# Reading a minibinder interface, one mutation at a time

The surface our binder covers pairs a largely hydrophobic helix with nearby loops that offer charged side chains and exposed backbone. It belongs to the PTS system sorbose subfamily IIB component from Anaerococcus, and the binder is a helical protein of 64 residues.

Target sequence: MGKVKLCRIDSRLSHGKVVEIWSKELKTETVIIANDEVSRDDFRKKVMDLTIPDDISAYYLKPSEVGVFLKDYEKDVFLIVASAQDLETISKQDIEIPEVNIGIIHMSIGKKSLTEEVAVDEDDLRIFREFLENGSDVYVRLSPYSQRMELKNLFDKN

Starting binder: QNITKEEVEKELGPLADEYAKQGLLEVVKIAIKAKKLFKETPDAENLEERYEEFKEYLEDYAEQ

Computed backbone of the complex, before any changes:
Amino acid sequence: MGKVKLCRIDSRLSHGKVVEIWSKELKTETVIIANDEVSRDDFRKKVMDLTIPDDISAYYLKPSEVGVFLKDYEKDVFLIVASAQDLETISKQDIEIPEVNIGIIHMSIGKKSLTEEVAVDEDDLRIFREFLENGSDVYVRLSPYSQRMELKNLFDKN
Amino acid sequence: QNITKEEVEKELGPLADEYAKQGLLEVVKIAIKAKKLFKETPDAENLEERYEEFKEYLEDYAEQ
């Protein structure tokens, strides 16, 4: 059974060279893009496929389908979701996620800026705290070449 | 001012040439593949919106 090497949260999912750069860093040959809207939009899948390296297998799933998929899958995977809530949905499917990369969370009503690219609300922070408490590494990082902002430091202050 | 599939196809050629002048070969490959994608895809309800979304996606790729 394949394992999740890392889950990236990115409101834009796959964009630029995200899949190429992170797959190389993680040494994974499979990317799962877990998003309800993309999973039912064949055109959008084909557009995303255009930037996926030829040596990477891409799967476009609903977040609720990731657990069933991984039961019969043998390779380790790079996982991308658009929200902390979709990360939480996946984690409840008996899937360990040892590393959570917060890449981009767009600003929206009720969120506060954490960095230029990341805005969070209290529900996002609750989810991240739960992952930290369960031993997962949780950090903000735009790319593997950027500095990490460790999320545990936010919670240690009180 | 809706765009047609033929107009998208005609715009993607010059767009690819512009990236080729910049030496961005991977972006050129993506633009060429997109010509085929748009030609072969059934008419979408929102072709203009999807083409604009694609152009933003391509520009974002080119910047990285």

All structures and outcomes here are predicted by models, and none has been checked by experiment. Each mutant is built on the current lead, the best design so far, and compared with it.

## 1. What does Leu37Glu do to the starting design?

It is predicted to be severely damaging. Leu37, on the binder's second helix, lies against the target's Phe43, Lys46 and Val47. With glutamate the model finds no reliable arrangement of the complex, plausibly because a carboxylate is costly to bury beside hydrophobic side chains. Leucine stays.

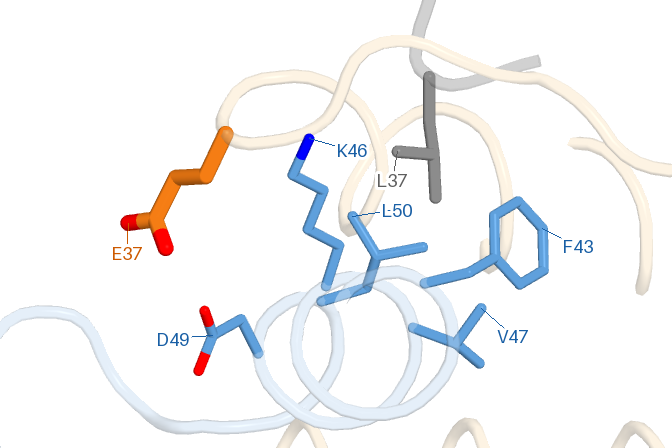
Leu37Glu overlaid on the earlier pose near target Phe43, Lys46 and Val47, with the old side chain gray, the new one orange and target residues blue. In every panel, a dashed line is a polar contact in that particular model; the discussion ignores those that don't recur across predictions.

## 2. How does Ile30Phe fare?

We expect it to reduce affinity sharply. Ile30, also on the second helix, rests on the target's Leu50, whereas the mutant cannot be placed with confidence. Both side chains are hydrophobic, so the trouble may be the ring's size and shape. We keep isoleucine.

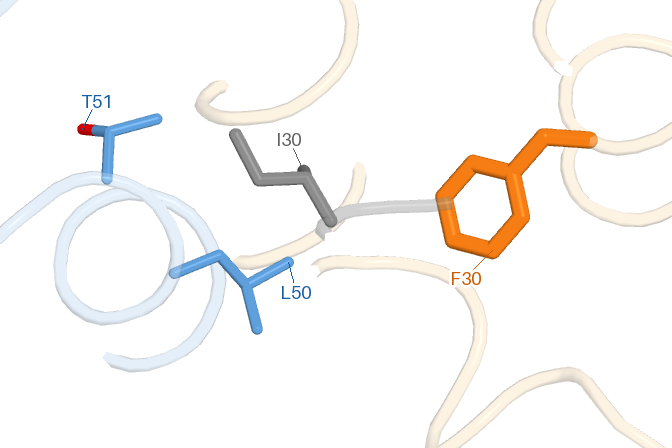
Ile30Phe overlaid on the earlier pose, beside target Leu50 and Thr51.

## 3. And what about Ile30Trp?

This too is predicted to be highly damaging. The isoleucine contact with target Leu50 again gives way to an uncertain pose. Together, the two aromatic mutants suggest that this spot suits a compact aliphatic side chain, and Ile30 remains.

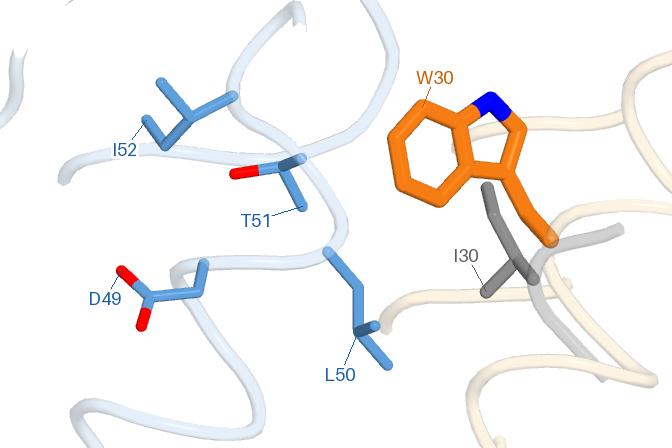
Ile30Trp with target Asp49, Leu50, Thr51 and Ile52.

## 4. What follows from Phe54Leu?

A large loss of affinity is expected, so the lead stands. Phe54, on the binder's third helix, only grazes the target's Val47 and Leu50, yet the mutant has no trustworthy pose. Such light contact hardly explains the result; perhaps the ring also supports the binder's own fold.

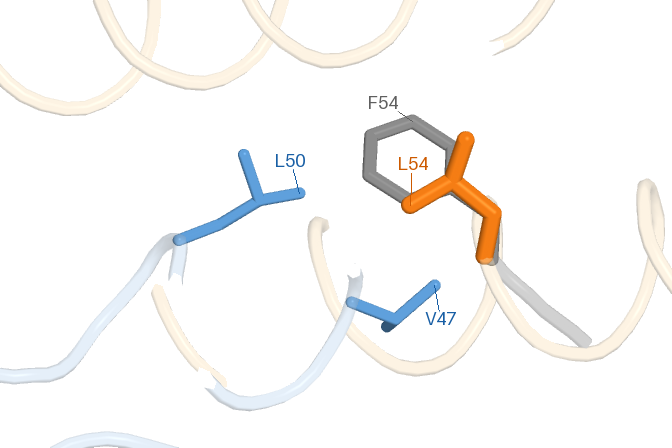
Phe54Leu beside target Val47 and Leu50.

## 5. Does Gln64Glu make a difference?

It is predicted to be tolerated, with no real gain. At the binder's C-terminus, either residue lies against the target's Gly16 and Lys17 and hydrogen-bonds to the Lys17 backbone. The added negative charge makes no salt bridge with that lysine, and the mutation is not adopted.

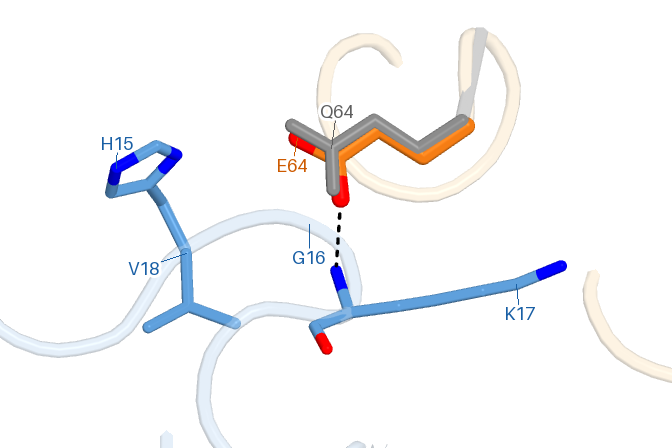
Gln64Glu with target His15, Gly16, Lys17 and Val18.

## 6. What happens with Arg50Met?

The prediction is severe damage. Arg50, on the third helix, forms a salt bridge with the target's Asp41 and leans on its Phe43. Methionine offers a long chain without the charge, and the pose becomes doubtful, which suggests that the ion pair matters. Arginine is retained.

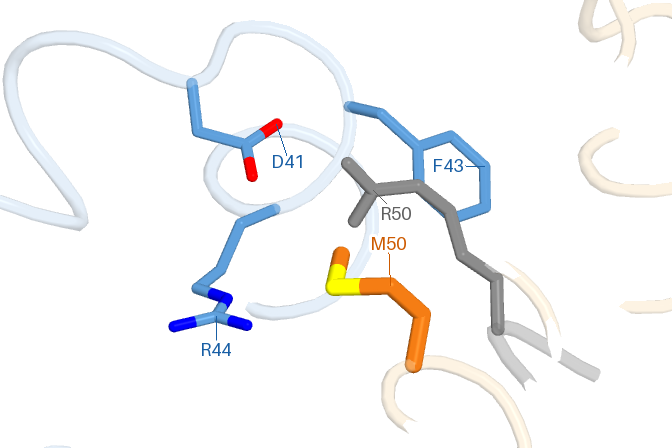
Arg50Met near target Asp41, Phe43 and Arg44.

## 7. Where does Phe38Ser take us?

It is expected to reduce affinity greatly, and we leave it behind. Phe38, on the second helix, meets the target's Phe43. A small polar serine presumably cannot replace that aromatic contact, and no convincing complex emerges.

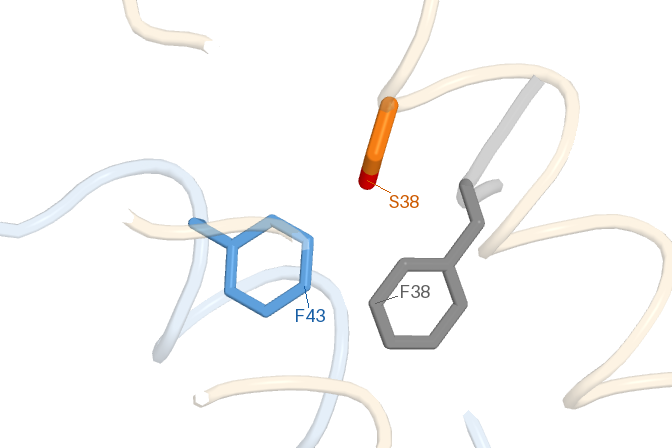
Phe38Ser overlaid on the earlier pose, next to target Phe43.

## 8. What is the effect of Gln64Ser?

This mutation is predicted to be advantageous, and it gives us a new lead. Serine gives up glutamine's packing against target Lys17 but keeps the Gly16 contact and the hydrogen bond to the Lys17 backbone. The binder's own backbone now also hydrogen-bonds to Lys17. A short side chain may let the terminus settle closer to this loop.

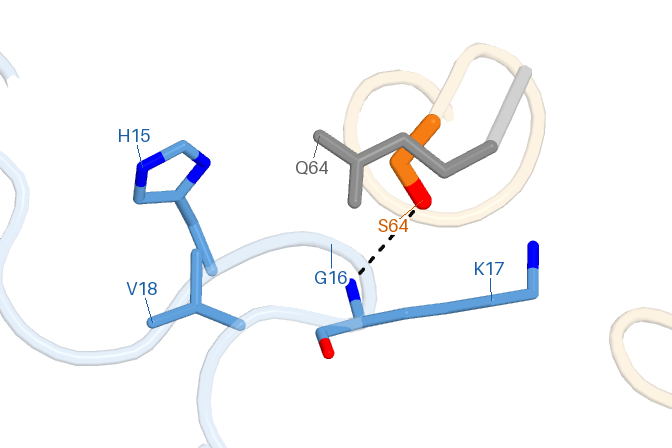
Gln64Ser with target His15, Gly16, Lys17 and Val18.

## 9. How does Phe54Leu behave on the Ser64 design?

Once more it is predicted to be severely damaging, though now there is a pose to read. Phe54 rests on target Leu50 in the current lead, while leucine touches Val47 instead. The binder's Tyr57 gains a hydrogen bond to the backbone of target Met48, evidently too little to compensate. The larger ring seems to fill this space better, and it stays.

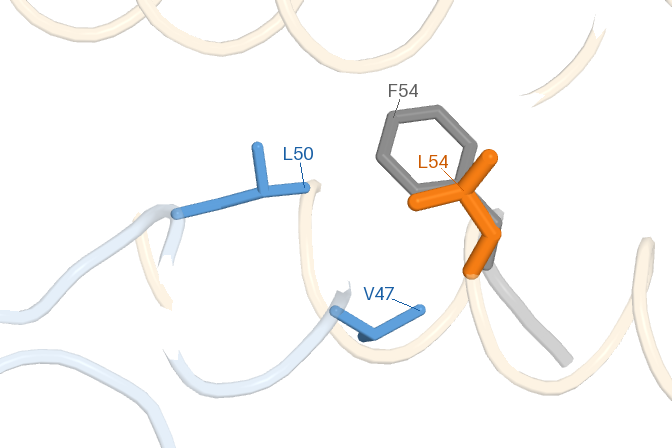
Phe54Leu on the Ser64 design, beside target Val47 and Leu50.

## 10. What do we get from Arg50Val?

We get an expected reduction in affinity, so arginine stays. Valine contacts the target's Phe43, Arg44 and Val47 but cannot bridge to its Asp41.

The surroundings rearrange as well. The binder's Asn46 hydrogen-bonds to target Asp41, its Leu47 reaches Phe43, and its Leu37 trades Phe43 for Leu50. Its Tyr57 and Tyr61 lose target Val47 and Thr51, respectively. The new contacts apparently fail to repay the lost ones.

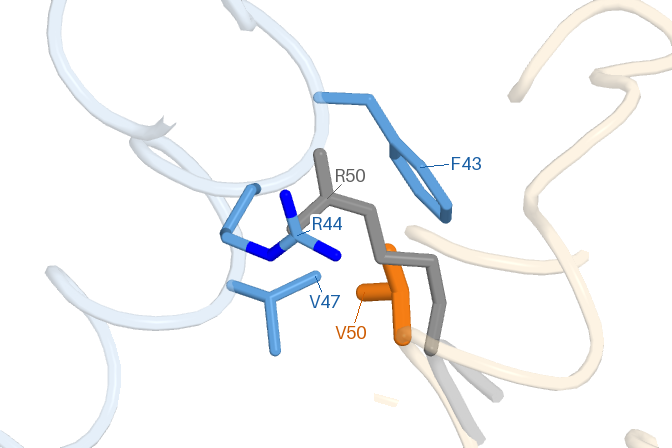
Arg50Val with the old binder overlaid on the new pose, near target Phe43, Arg44 and Val47.

## 11. Does Lys35Ile matter?

It is predicted to be tolerated, leaving the lead unchanged. Position 35 is on the second helix, but neither lysine nor isoleucine makes a lasting contact with the target. The added hydrophobic surface has no partner across the interface.

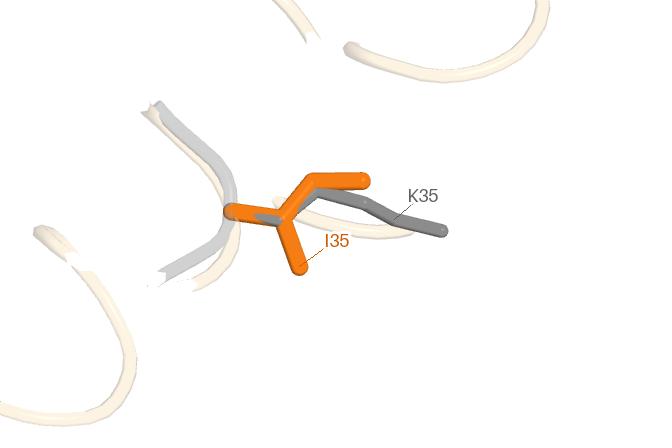
Lys35Ile, with no target residue close enough to show.

## 12. How does Ser64His compare?

Histidine is expected to reduce affinity. The binder's backbone still hydrogen-bonds to target Lys17, but the Gly16 contact and the bond to the Lys17 backbone disappear. Serine, glutamine and glutamate all make those two contacts, so the rigid ring may fit this loop poorly. Serine carries on.

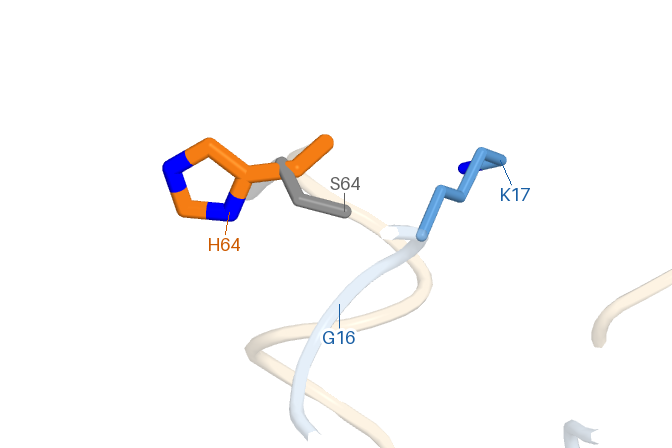
Ser64His beside target Gly16 and Lys17.

## 13. What should we expect of Glu40Arg?

It is predicted to be highly damaging, and glutamate is kept. Glu40, on the second helix, has no persistent target contact, yet the mutant's placement is unreliable. Contacts alone do not explain this. One possibility is that the reversed charge repels the target's nearby Lys45 and Lys46.

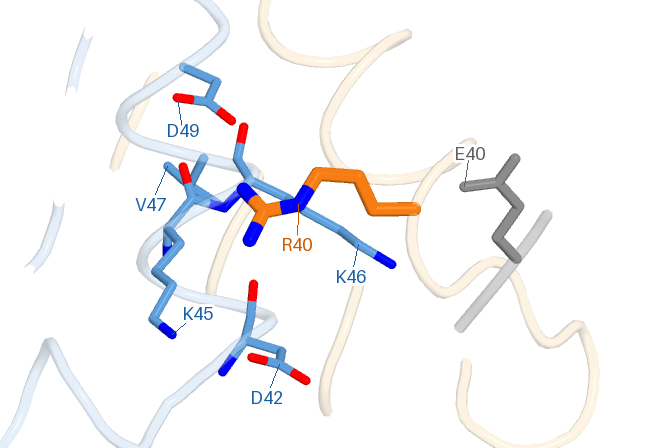
Glu40Arg overlaid on the earlier pose, near target Asp42, Lys45, Lys46 and Asp49.

## 14. What comes of Arg50Phe?

A steep fall in affinity is expected. In principle a ring could stack on target Phe43, but it cannot replace arginine's salt bridge to target Asp41, and the model settles on no dependable pose. The lead keeps Arg50.

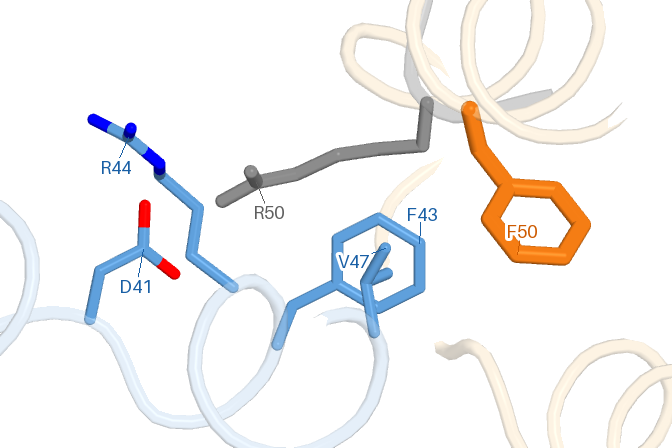
Arg50Phe with target Asp41, Phe43, Arg44 and Val47.

## 15. How does Arg50Met fare on the Ser64 design?

It is again predicted to be severely damaging and is set aside. Arginine's contacts with target Asp41 and Phe43 give way to an uncertain complex. Methionine, valine and phenylalanine differ in shape but all lack a positive charge, the likeliest common cause of their losses.

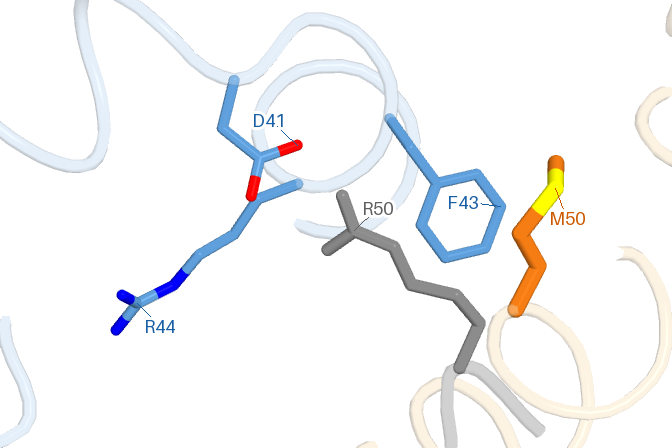
Arg50Met on the Ser64 design, near target Asp41, Phe43 and Arg44.

## 16. What does Thr41Asp change?

Very little: it is predicted to be tolerated, and is not carried forward. The binder's position 41 lies in the loop after the second helix, and both residues touch target Phe43. A carboxylate is probably acceptable here because it can remain exposed to water.

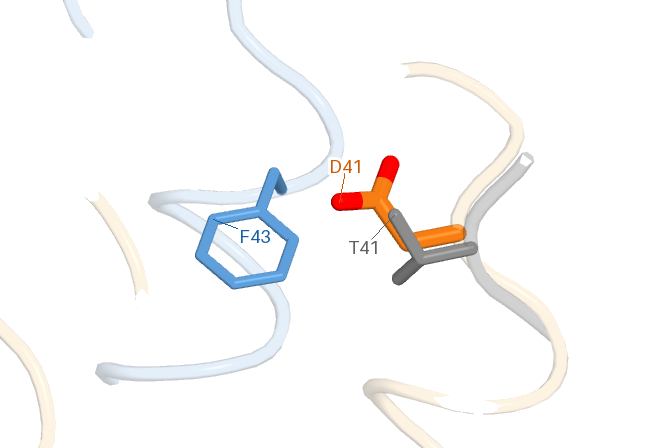
The binder's Thr41Asp beside target Phe43.

## 17. What is the result of Glu11Arg?

It is expected to enhance affinity, and this mutant becomes the current lead. Neither residue, on the first helix, holds a contact with the target. Elsewhere, the binder's Tyr57 gains packing on target Ser14, while its Thr41 slips away from Phe43. These shifts offer no clear explanation, though an indirect effect on the binder's fold or overall charge is possible.

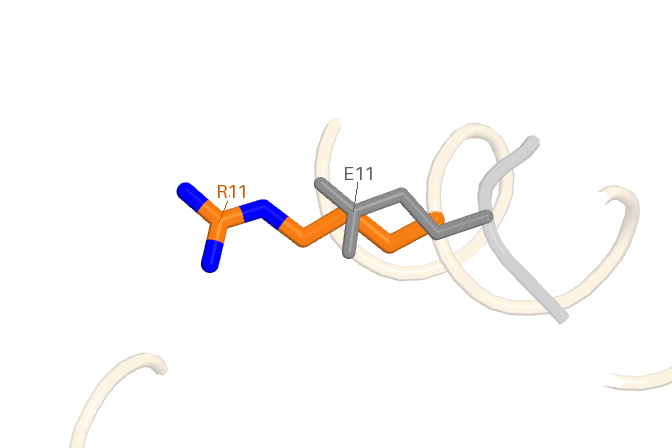
Glu11Arg, with no target residue close enough to show.

## 18. How does Tyr57Phe turn out?

It is predicted to be advantageous and takes over as lead. On the third helix, tyrosine hydrogen-bonds to target Thr51 and the Ser14 backbone, and contacts Ser14, His15, Val47, Met48 and Thr51. Phenylalanine retains only the packing on the last three. Meanwhile, the binder's Leu37 reaches target Leu50, and its Asp60 regains a hydrogen bond to the Gly16 backbone.

Why would losing hydrogen bonds help? A buried hydroxyl must give up its bonds to water, and its new partners may not repay that cost. Removing it may also let neighboring residues seat better.

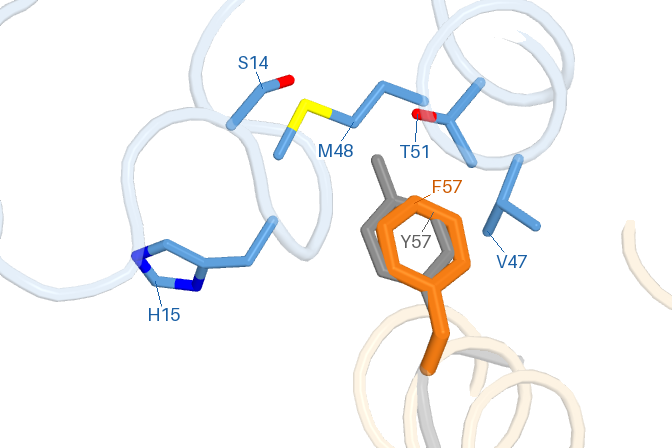
Tyr57Phe among target Ser14, His15, Val47, Met48 and Thr51.

## 19. What does Thr41Glu bring?

The prediction is that it is tolerated, with no net benefit. Threonine now only brushes target Phe43, whereas glutamate lies against it. As with aspartate, this loop position seems to contribute little, and threonine stays.

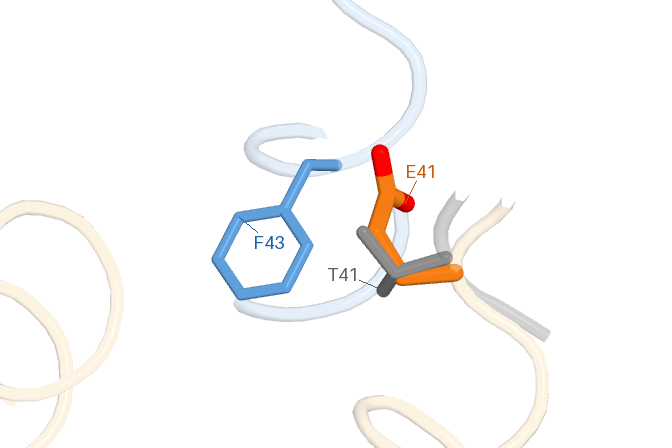
The binder's Thr41Glu beside target Phe43.

## What does this target want from a binder?

The best design overall carries Gln64Ser, Glu11Arg and Tyr57Phe. It is predicted to be far better than the start, with a confidently modelled interface.

Final binder: QNITKEEVEKRLGPLADEYAKQGLLEVVKIAIKAKKLFKETPDAENLEERYEEFKEFLEDYAES

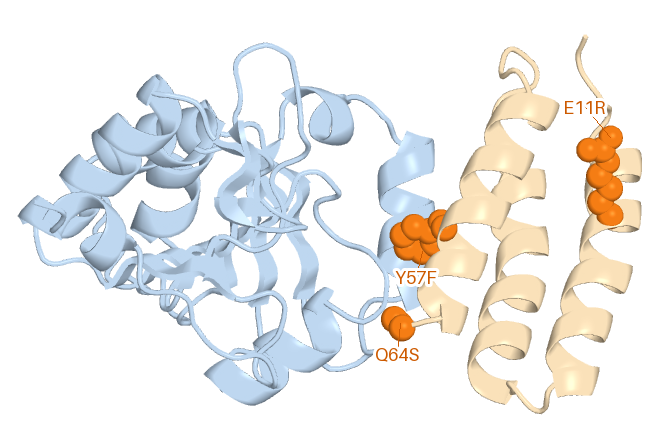
The final complex, with the target pale blue, the binder pale orange and side chains that differ from the start as orange spheres.

Against the target's helix, the predictions favor well-fitted hydrophobic side chains. The binder's Ile30 meets Leu50, its Leu37 spans Phe43, Lys46, Val47 and Leu50, and its Phe38 meets Phe43. Its Phe54 covers Val47 and Leu50, while its Phe57 lies on Val47, Met48 and Thr51.

Toward the loops, they favor the binder's Arg50 paired with target Asp41, and a small Ser64 hydrogen-bonded to the target's Lys17 backbone. The binder's Asp60 engages Arg12, His15 and Gly16, its Tyr61 lies on Gly16, Lys17 and Thr51, and its Lys33 touches Leu50, although these three were never varied. Away from the interface, arginine is favored at binder position 11, while the substitutions tried at 35 and 41 make little difference.

In the binder, the predictions argue against aromatic rings at 30, glutamate at 37, serine at 38, arginine at 40, leucine at 54 and histidine at 64. They also disfavor every hydrophobic replacement tried for Arg50, which suggests preserving that salt bridge alongside the closely fitted hydrophobic patch.